The target was chorismate mutase from Actinoplanes.

Target sequence: MSAETTTKMDQNTGAAEPLAAEEIRAIRERIDEIDQQIIDLWQERARLSQTVGKTRMASGGTRLVLSREREIVERFREALGPDGAQVALMILRAGRGPL

Starting minibinder sequence: SEEVERKAFQFIDAFQRKLQKAGIDPIEIIKLLEFLQEKVDLAFESGINVPEQIKETIKELRAKAKELGLSDKDIEEAIAIFEEYVKALEKALN

Predicted complex (target, then binder):
């Protein structure tokens, strides 16, 4: 690729391709970091929810659990749309652990 | 009791998996589960005409599932999951 056309050549052409490539690379690195954060939070949430679930099974009712799960799904749908509701259901299943 | 609650959560998990795989909106799946659990609670708390109350609930489940767009095959599978739960409750309460 012709490289830079750039300010050292009277600023008549940009170095758009090199800057765009570097900007894309930086964005991809940030996305990878975010993906790892999501994975870590998913695993932490599942572990915490399973701990709470063991206590709740000893003391709570099924309909109370379902009502709270519906609220969580509604929150995810409100924030992320229909796909968010699907994600929420999967997160809730992970939080139940082995049955 | 702990056994009864375990059976309820096993039912909930199986039912959610089935309907989610069939493409049903998660909010509608949970609303349907709330409906079913309410009907089961009322039937077994009353103890009166339990088989007839469950039969009526299954009829309502079939109608609701059809409205949600489930295929006939998926409806019968969802009903089978519910029937399995009811049988488990009857056994646990004996």
């Amino acid at each position: 690729m012709s490289a830079e056309t750039t300010t050292k050549m009277d600023q008549n052409t940009g170095a758009a391709e090199p800057l765009a490539a570097e900007e894309i690379r930086a964005i991809r690195e940030r996305i990878d970091e975010i993906d790892q954060q999501i994975i870590d939070l998913w695993q932490e949430r599942a572990r915490l929810s399973q701990t709470v679930g063991k206590t709740r099974m000893a003391s709570g009712g099924t309909r109370l659990v379902l009502s709270r799960e519906r609220e969580i799904v509604e929150r995810f749908r409100e924030a992320l749309g229909p796909d968010g509701a699907q994600v929420a259901l999967m997160i809730l299943r992970a939080g139940r652990g082995p049955l | 009791s702990e056994e009864v609650e375990r059976k309820a959560f096993q039912f909930i998990d199986a039912f959610q998996r089935k309907l989610q795989k069939a493409g049903i909106d998660p909010i509608e799946i949970i609303k349907l589960l709330e409906f079913l659990q309410e009907k089961v609670d009322l039937a077994f708390e009353s103890g009166i005409n339990v088989p007839e109350q469950i039969k009526e609930t299954i009829k309502e489940l079939r109608a609701k599932a059809k409205e949600l767009g489930l295929s006939d095959k998926d409806i019968e599978e969802a009903i089978a999951i519910f029937e399995e739960y009811v049988k488990a409750l009857e056994k646990a309460l004996n």

Every structure and every binding outcome described here was predicted by computer, and none was measured.

## Candidate 1: Pro26 to Val

Changing the binder's Pro26 to Val, at the start of its second helix, brought a large predicted loss. Proline had rested against the target's Ala85, Gln86 and Leu89, and valine touched the same residues, so the local contacts did not explain the result. One possibility is that proline's ring, which restricts the backbone and often suits the first turn of a helix, held this corner in shape. The starting design remained the incumbent, the best so far and the basis for the next candidate.

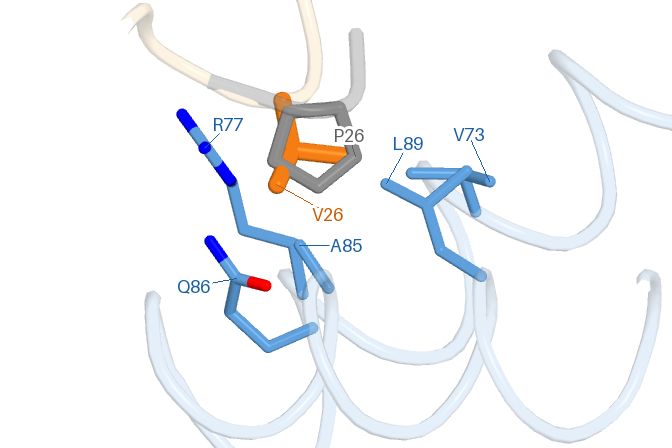
Pro26 to Val, with the old side chain in gray, the new one in orange, and target residues including Ala85, Gln86 and Leu89 in blue. The close-ups each come from a single predicted structure, whose polar contacts are dashed; the text goes by what most predictions agree on, which may be fewer bonds.

## Candidate 2: Asp41 to Pro

Computed binding went down with Asp41 to Pro, farther along the same binder helix. The aspartate had formed a salt bridge with the target's Arg63, whereas proline found no lasting partner. Losing that charge pair probably mattered, although proline, with no backbone hydrogen to donate, may also have disturbed the helix.

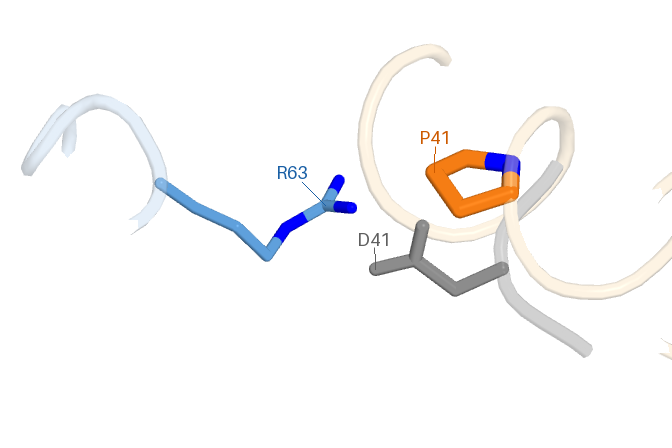
Asp41 to Pro, beside the target's Arg63.

## Candidate 3: Gln20 to Lys

In the binder's first helix, Gln20 to Lys was predicted to impair binding. Glutamine had hydrogen-bonded to the target's Gln86 and Arg93 while lying against Leu89. Lysine only grazed the target's Gln86 and Met90. An amide can both donate and accept hydrogen bonds, which likely suited this spot better than a positive charge near an arginine.

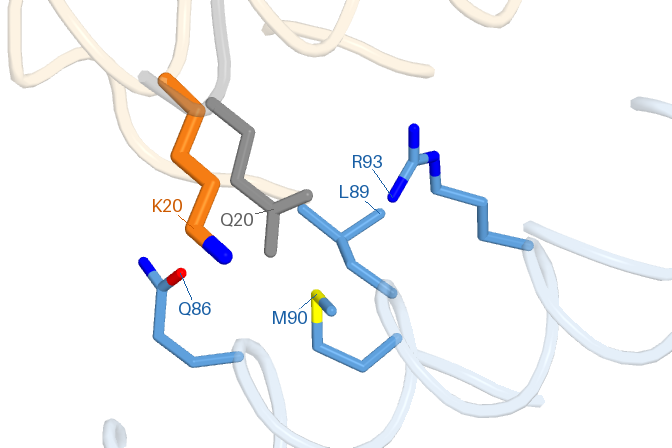
Gln20 to Lys, with target residues Gln86, Leu89, Met90 and Arg93.

## Candidate 4: Ile27 to Trp

A predicted loss followed from Ile27 to Trp in the binder's second helix. Isoleucine had fitted against the target's Val73, Glu74 and Arg77. Tryptophan kept Glu74 but traded the others for Arg70. The bulky ring apparently could not settle where the compact side chain had, and gave up a nonpolar partner in Val73.

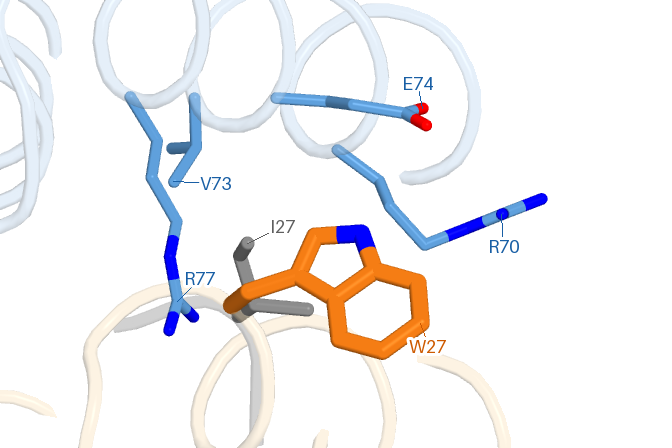
Ile27 to Trp, near the target's Arg70, Val73, Glu74 and Arg77.

## Candidate 5: Arg6 to Ala

Trimming Arg6 to Ala, early in the binder's first helix, sent computed binding down. Arginine had only brushed the target's Met57, and alanine made no consistent contact, so the site itself offered little explanation. Farther away, the binder's Ile30 lost touch with the target's Glu69 and Val73, suggesting a shift in how the binder sat.

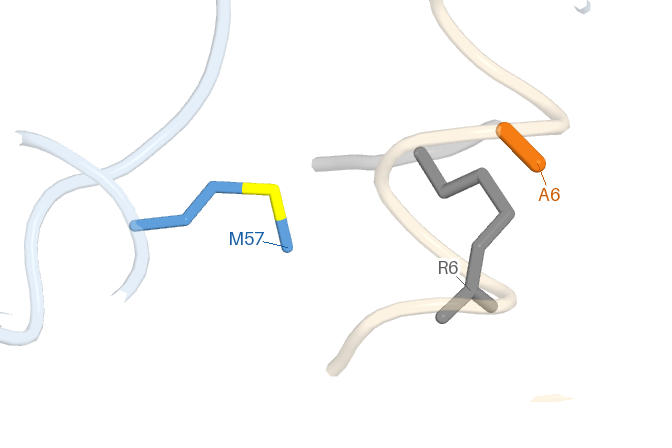
Arg6 to Ala, shown with the target's Met57.

## Candidate 6: Ile12 to Glu

With Ile12 to Glu in the binder's first helix, computed binding fell sharply. Isoleucine had leaned on the target's Leu66. The altered binder could not be placed reliably on the target, so its contacts were unknown. A plausible reading is that a charged group was too costly to bury against a leucine.

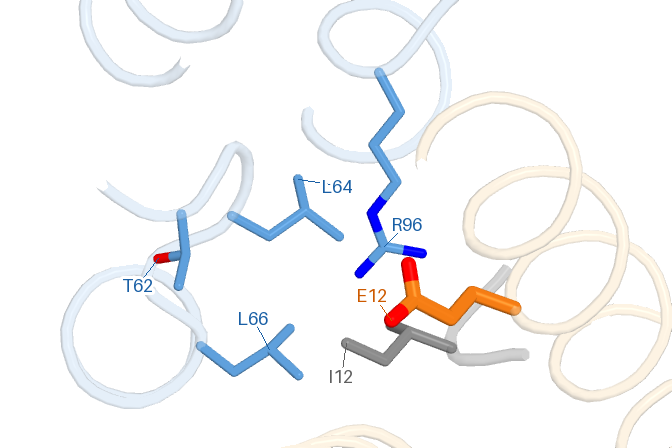
Ile12 to Glu, with target residues Thr62, Leu64, Leu66 and Arg96.

## Candidate 7: Ile30 to Tyr

Changing Ile30 to Tyr in the binder's second helix brought a predicted gain. Isoleucine had sat among the target's Leu66, Glu69, Arg70 and Val73. Tyrosine kept all of these, reached the target's Leu89, and hydrogen-bonded to its Glu69 and Arg96. This part of the target mixed nonpolar surface with charged groups, and a ring tipped with a hydroxyl seemed able to serve both. Nearby, the binder's Gln37 also came against the target's Leu66. This candidate became the incumbent, and Tyr30 was carried forward.

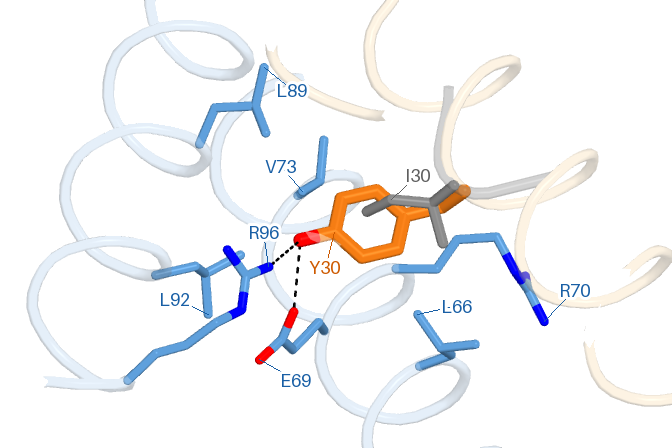
Ile30 to Tyr, among target residues including Leu66, Glu69, Val73, Leu89 and Arg96.

## Candidate 8: Pro26 to Tyr

At the head of the binder's second helix, Pro26 to Tyr lowered computed binding relative to the new incumbent. Tyrosine kept the target's Ala85 but left Gln86 and Leu89 for Val73 and Arg77, forming a hydrogen bond to the arginine. The new contacts evidently did not make up for the change. Taken with the valine result, this suggested that proline's compact shape or backbone constraint was what counted.

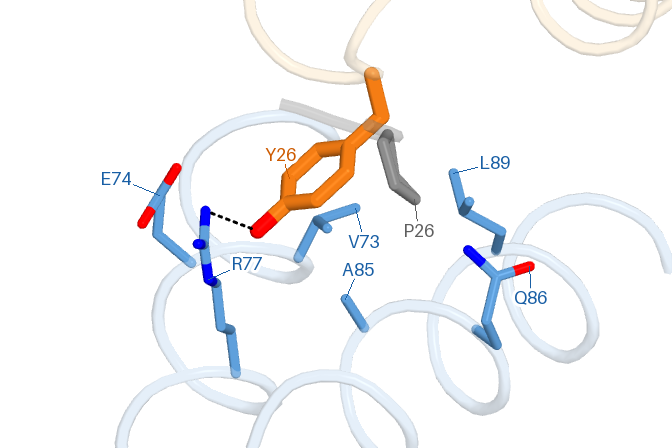
Pro26 to Tyr, with target residues including Val73, Arg77, Ala85, Gln86 and Leu89.

## Candidate 9: Tyr30 to Leu

The binder's Tyr30 to Leu substitution was predicted to impair binding severely. Leucine still touched the target's Glu69, Arg70, Val73 and Leu89, but it lost Leu66 and could not hydrogen-bond to Glu69 or Arg96. Since both isoleucine and leucine trailed tyrosine, nonpolar bulk alone appeared insufficient. These comparisons did not separate the value of the ring from that of the hydroxyl.

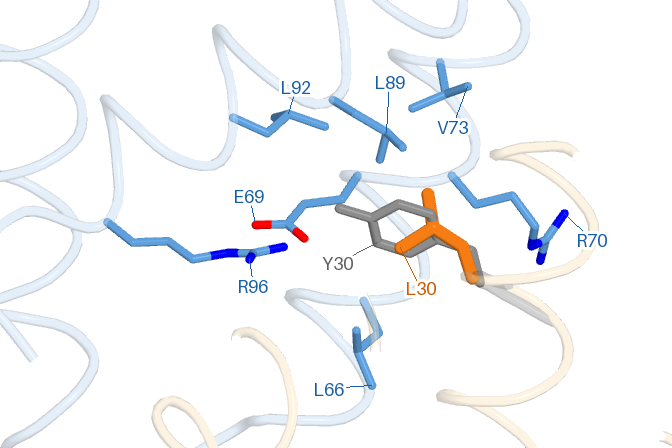
Tyr30 to Leu, among target residues including Leu66, Glu69, Arg70, Leu89 and Arg96.

## Candidate 10: Glu5 to Asn

Near the binder's amino terminus, Glu5 to Asn gave a predicted loss. Glutamate had no stable partner, while asparagine met the target's Met57 and Arg63 and hydrogen-bonded to the latter's backbone. Meanwhile, the binder's Phe9, Gln10 and Gln37 lost the target's Val65, Leu99 and Thr62, respectively. The new local attachment may have come at the expense of the wider fit.

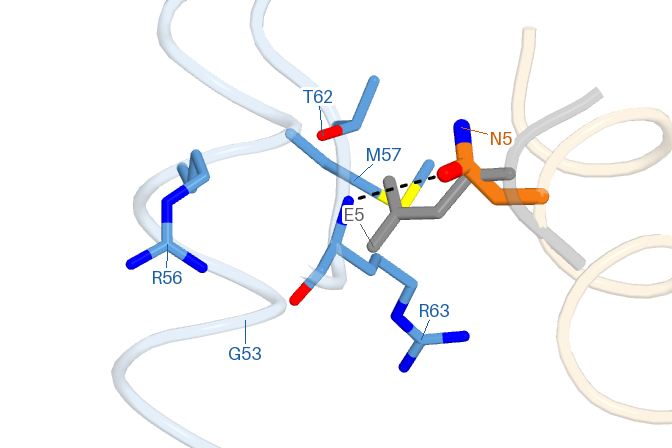
Glu5 to Asn, near target residues including Met57, Thr62 and Arg63.

## Candidate 11: Phe9 to Ala

Computed binding held about steady with Phe9 to Ala in the binder's first helix. Phenylalanine had lain against the target's Val65, and alanine touched Arg63 instead. The binder's Glu5 picked up the target's Thr62 and a hydrogen bond to the Arg63 backbone, perhaps offsetting the missing ring and other lost contacts. With no predicted gain, the incumbent kept Phe9.

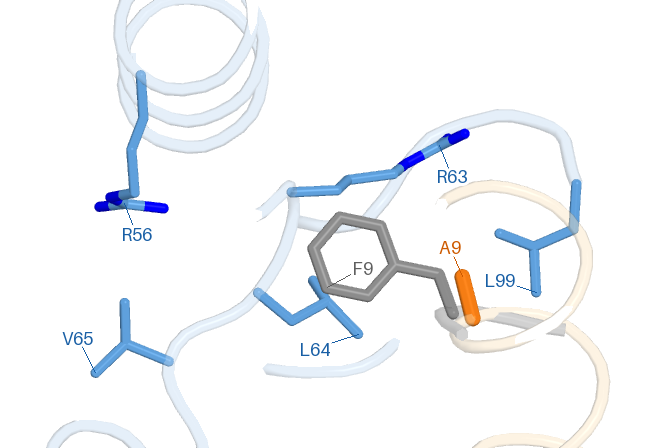
Phe9 to Ala, with target residues including Arg63, Val65 and Leu99.

## Candidate 12: Leu33 to Phe

Leu33 to Phe, in the binder's second helix, produced a large predicted loss. Both side chains touched the target's Leu66, but across in the binder's first helix, Phe9, Ile12 and Gln16 came away from the target's Val65, Leu66 and Leu89, respectively. The larger ring may have acted as a wedge, keeping its own contact while displacing the neighboring helix.

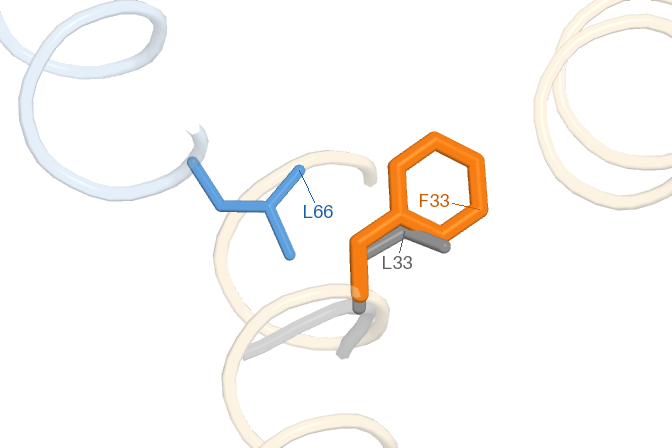
Leu33 to Phe, beside the target's Leu66.

## Candidate 13: Gln20 to Phe

Changing the binder's Gln20 to Phe sent computed binding down. The ring lay against the target's Gln86 and Leu89 but could not reproduce glutamine's hydrogen bond to Gln86. Lysine had forfeited that bond too, so both results pointed toward a preference for a neutral, hydrogen-bonding side chain at this position in the first helix.

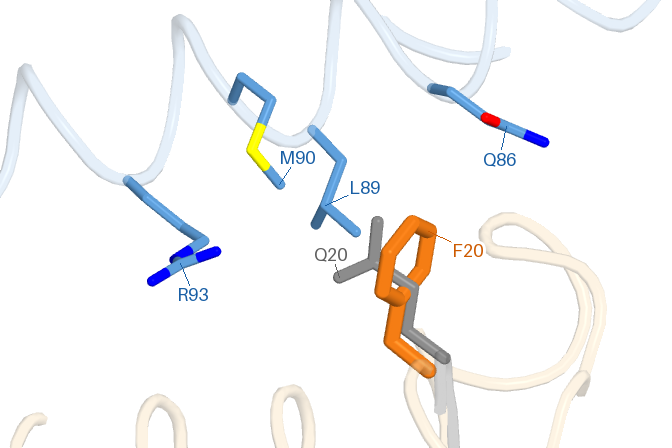
Gln20 to Phe, with the target's Gln86, Leu89, Met90 and Arg93.

## Candidate 14: Gln16 to Val

One turn earlier in that binder helix, Gln16 to Val was predicted to improve binding. Glutamine had touched the target's Leu89 and Arg93 and hydrogen-bonded to Arg96, and valine retained only Leu89. Other contacts along the helix rearranged: the binder's Glu5, Ala8 and Phe9 gained the target's Ala58, Met57 and Leu99, respectively, while some were lost, including that of Phe9 with the target's Val65.

A small nonpolar partner for Leu89 may have let the helix seat better, outweighing the lost hydrogen bond. This candidate became the incumbent, carrying both Val16 and Tyr30.

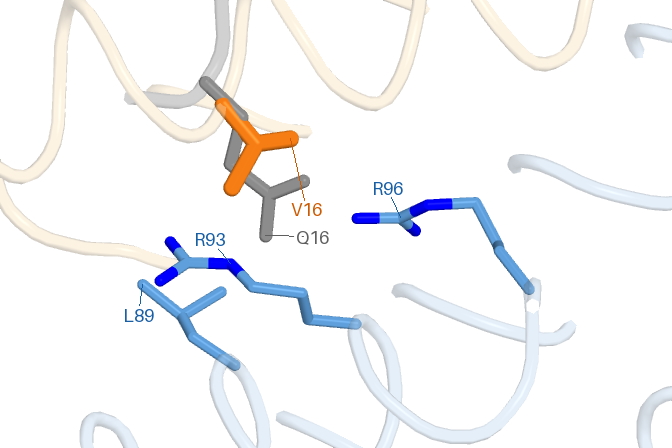
Gln16 to Val, near the target's Leu89, Arg93 and Arg96.

## Candidate 15: Glu34 to Asp

Shortening Glu34 to Asp in the binder's second helix left computed binding essentially unchanged. Glutamate had rested on the target's Leu66 and Arg70, forming a salt bridge with the latter. Aspartate paired with the target's Arg63 instead. With either arginine within reach, one charge pair seemingly stood in for the other. The incumbent retained Glu34.

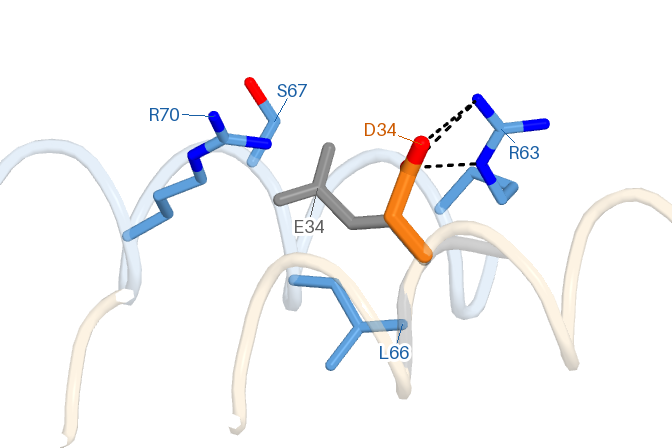
Glu34 to Asp, with target residues Arg63, Leu66, Ser67 and Arg70.

## Candidate 16: Ile12 to Thr

A predicted loss came with Ile12 to Thr in the binder's first helix. In the incumbent, isoleucine pressed against the target's Leu66 and Arg96, whereas threonine only skimmed these and Leu64. Threonine branches like isoleucine but is smaller and more polar. Together with the glutamate result, this implied a need for a substantial nonpolar side chain here.

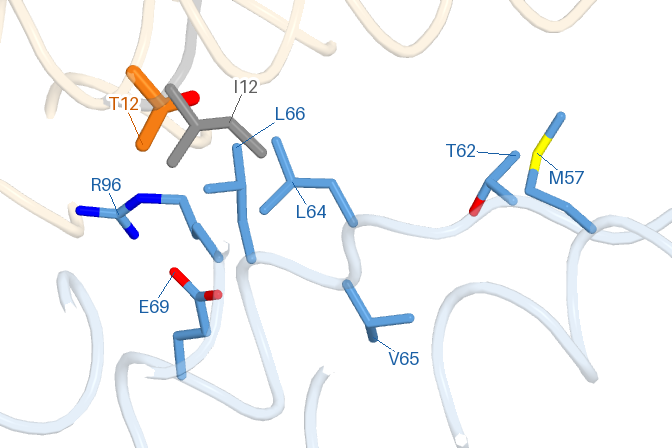
Ile12 to Thr, among target residues including Leu64, Leu66 and Arg96.

## Candidate 17: Ala8 to Leu

Enlarging Ala8 to Leu, also in the binder's first helix, was predicted to impair binding. Alanine had nestled against the target's Met57 and Thr62, and leucine kept only Thr62. The binder's Glu5 and Gln37 also parted from the target's Ala58 and Thr62, respectively. The helix probably approached too closely here to accommodate a larger side chain.

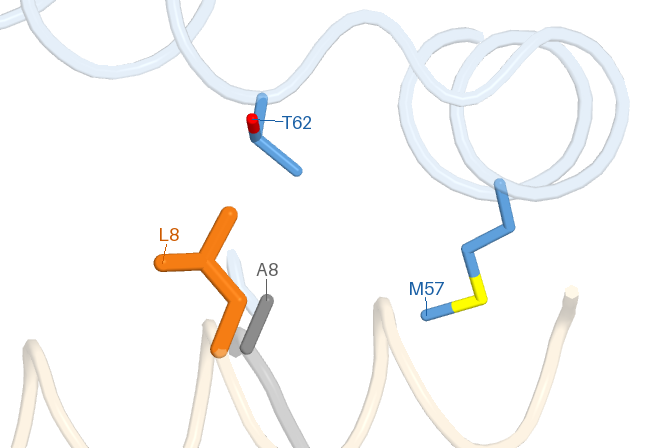
Ala8 to Leu, beside the target's Met57 and Thr62.

## Candidate 18: Glu38 to Leu

Glu38 to Leu, in the binder's second helix, made no appreciable difference to computed binding. Glutamate had made only glancing contact with the target's Arg63. Leucine lay against it more fully, and no other contacts changed. The position seemed peripheral enough to accept either chemistry, and the substitution was not carried forward.

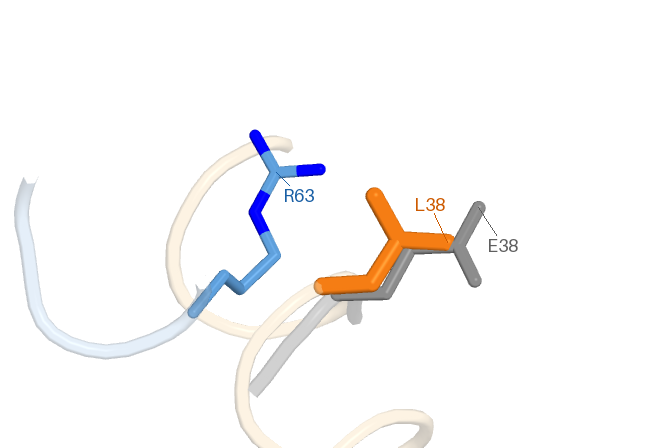
Glu38 to Leu, shown with the target's Arg63.

## Candidate 19: Phe9 to Arg

Computed binding dropped with the binder's Phe9 to Arg substitution. In this incumbent, phenylalanine spanned the target's Gly53, Met57, Arg96 and Leu99. Of these, arginine kept only Arg96, while hydrogen-bonding to the target backbone there and at Pro98. The binder's Glu5 also lost the target's Ala58, and the binder's Ala8 came away from Met57 and Thr62.

Alanine had been tolerated here before Val16 arrived, so the ring was not always essential. It may have mattered more in the rearranged interface, or arginine may itself have drawn the helix out of position.

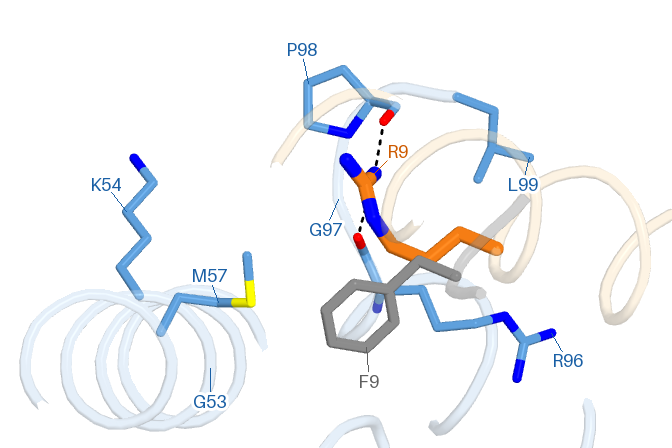
Phe9 to Arg, with target residues including Gly53, Met57, Arg96, Pro98 and Leu99.

## The final design and the target's preferences

The best design overall was candidate 14, which combined Ile30 to Tyr with Gln16 to Val. It showed a large predicted gain over the starting design, and its interface was modelled with confidence.

Final sequence: SEEVERKAFQFIDAFVRKLQKAGIDPIEIYKLLEFLQEKVDLAFESGINVPEQIKETIKELRAKAKELGLSDKDIEEAIAIFEEYVKALEKALN

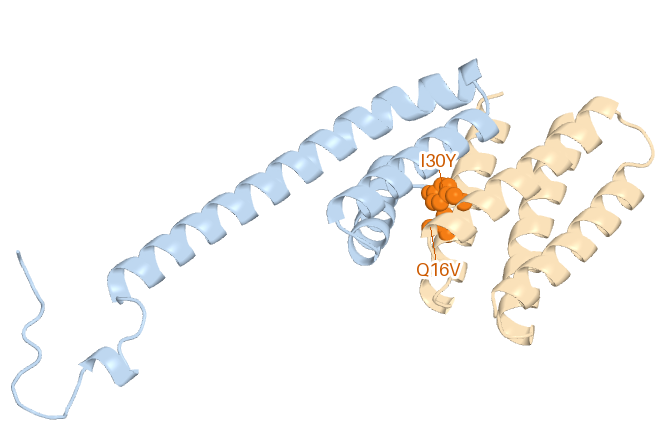
The whole final complex, with the target in pale blue, the binder in pale orange, and the binder's substituted side chains, Val16 and Tyr30, as orange spheres.

The predictions favored a closely fitted nonpolar center over the target's Leu66 and Leu89. On the binder, that meant Ile12 and Leu33 against the former, Val16 and Pro26 against the latter, and Tyr30 spanning both while hydrogen-bonding to the target's Glu69. Near the target's Met57, they preferred a small residue at binder position 8, and phenylalanine over arginine at position 9.

Around that center, they favored a neutral amide at binder position 20, facing the target's Gln86, and an aspartate at position 41, facing its Arg63. The binder's Asp13, Asp25 and Glu34 also paired with the target's Arg96, Arg77 and Arg70, respectively, although no candidate removed those charges. Binder position 34 accepted either acid, and position 38 accepted leucine.

On the binder, the predictions argued against polar side chains at position 12, extra bulk at 8, 27 or 33, an aliphatic residue at 30, proline at 41, and replacing Pro26. They also preferred keeping Glu5 and Arg6, for less clear reasons. Above all, they favored side chains that appeared to let both helices sit well on the target, even at the price of a local hydrogen bond.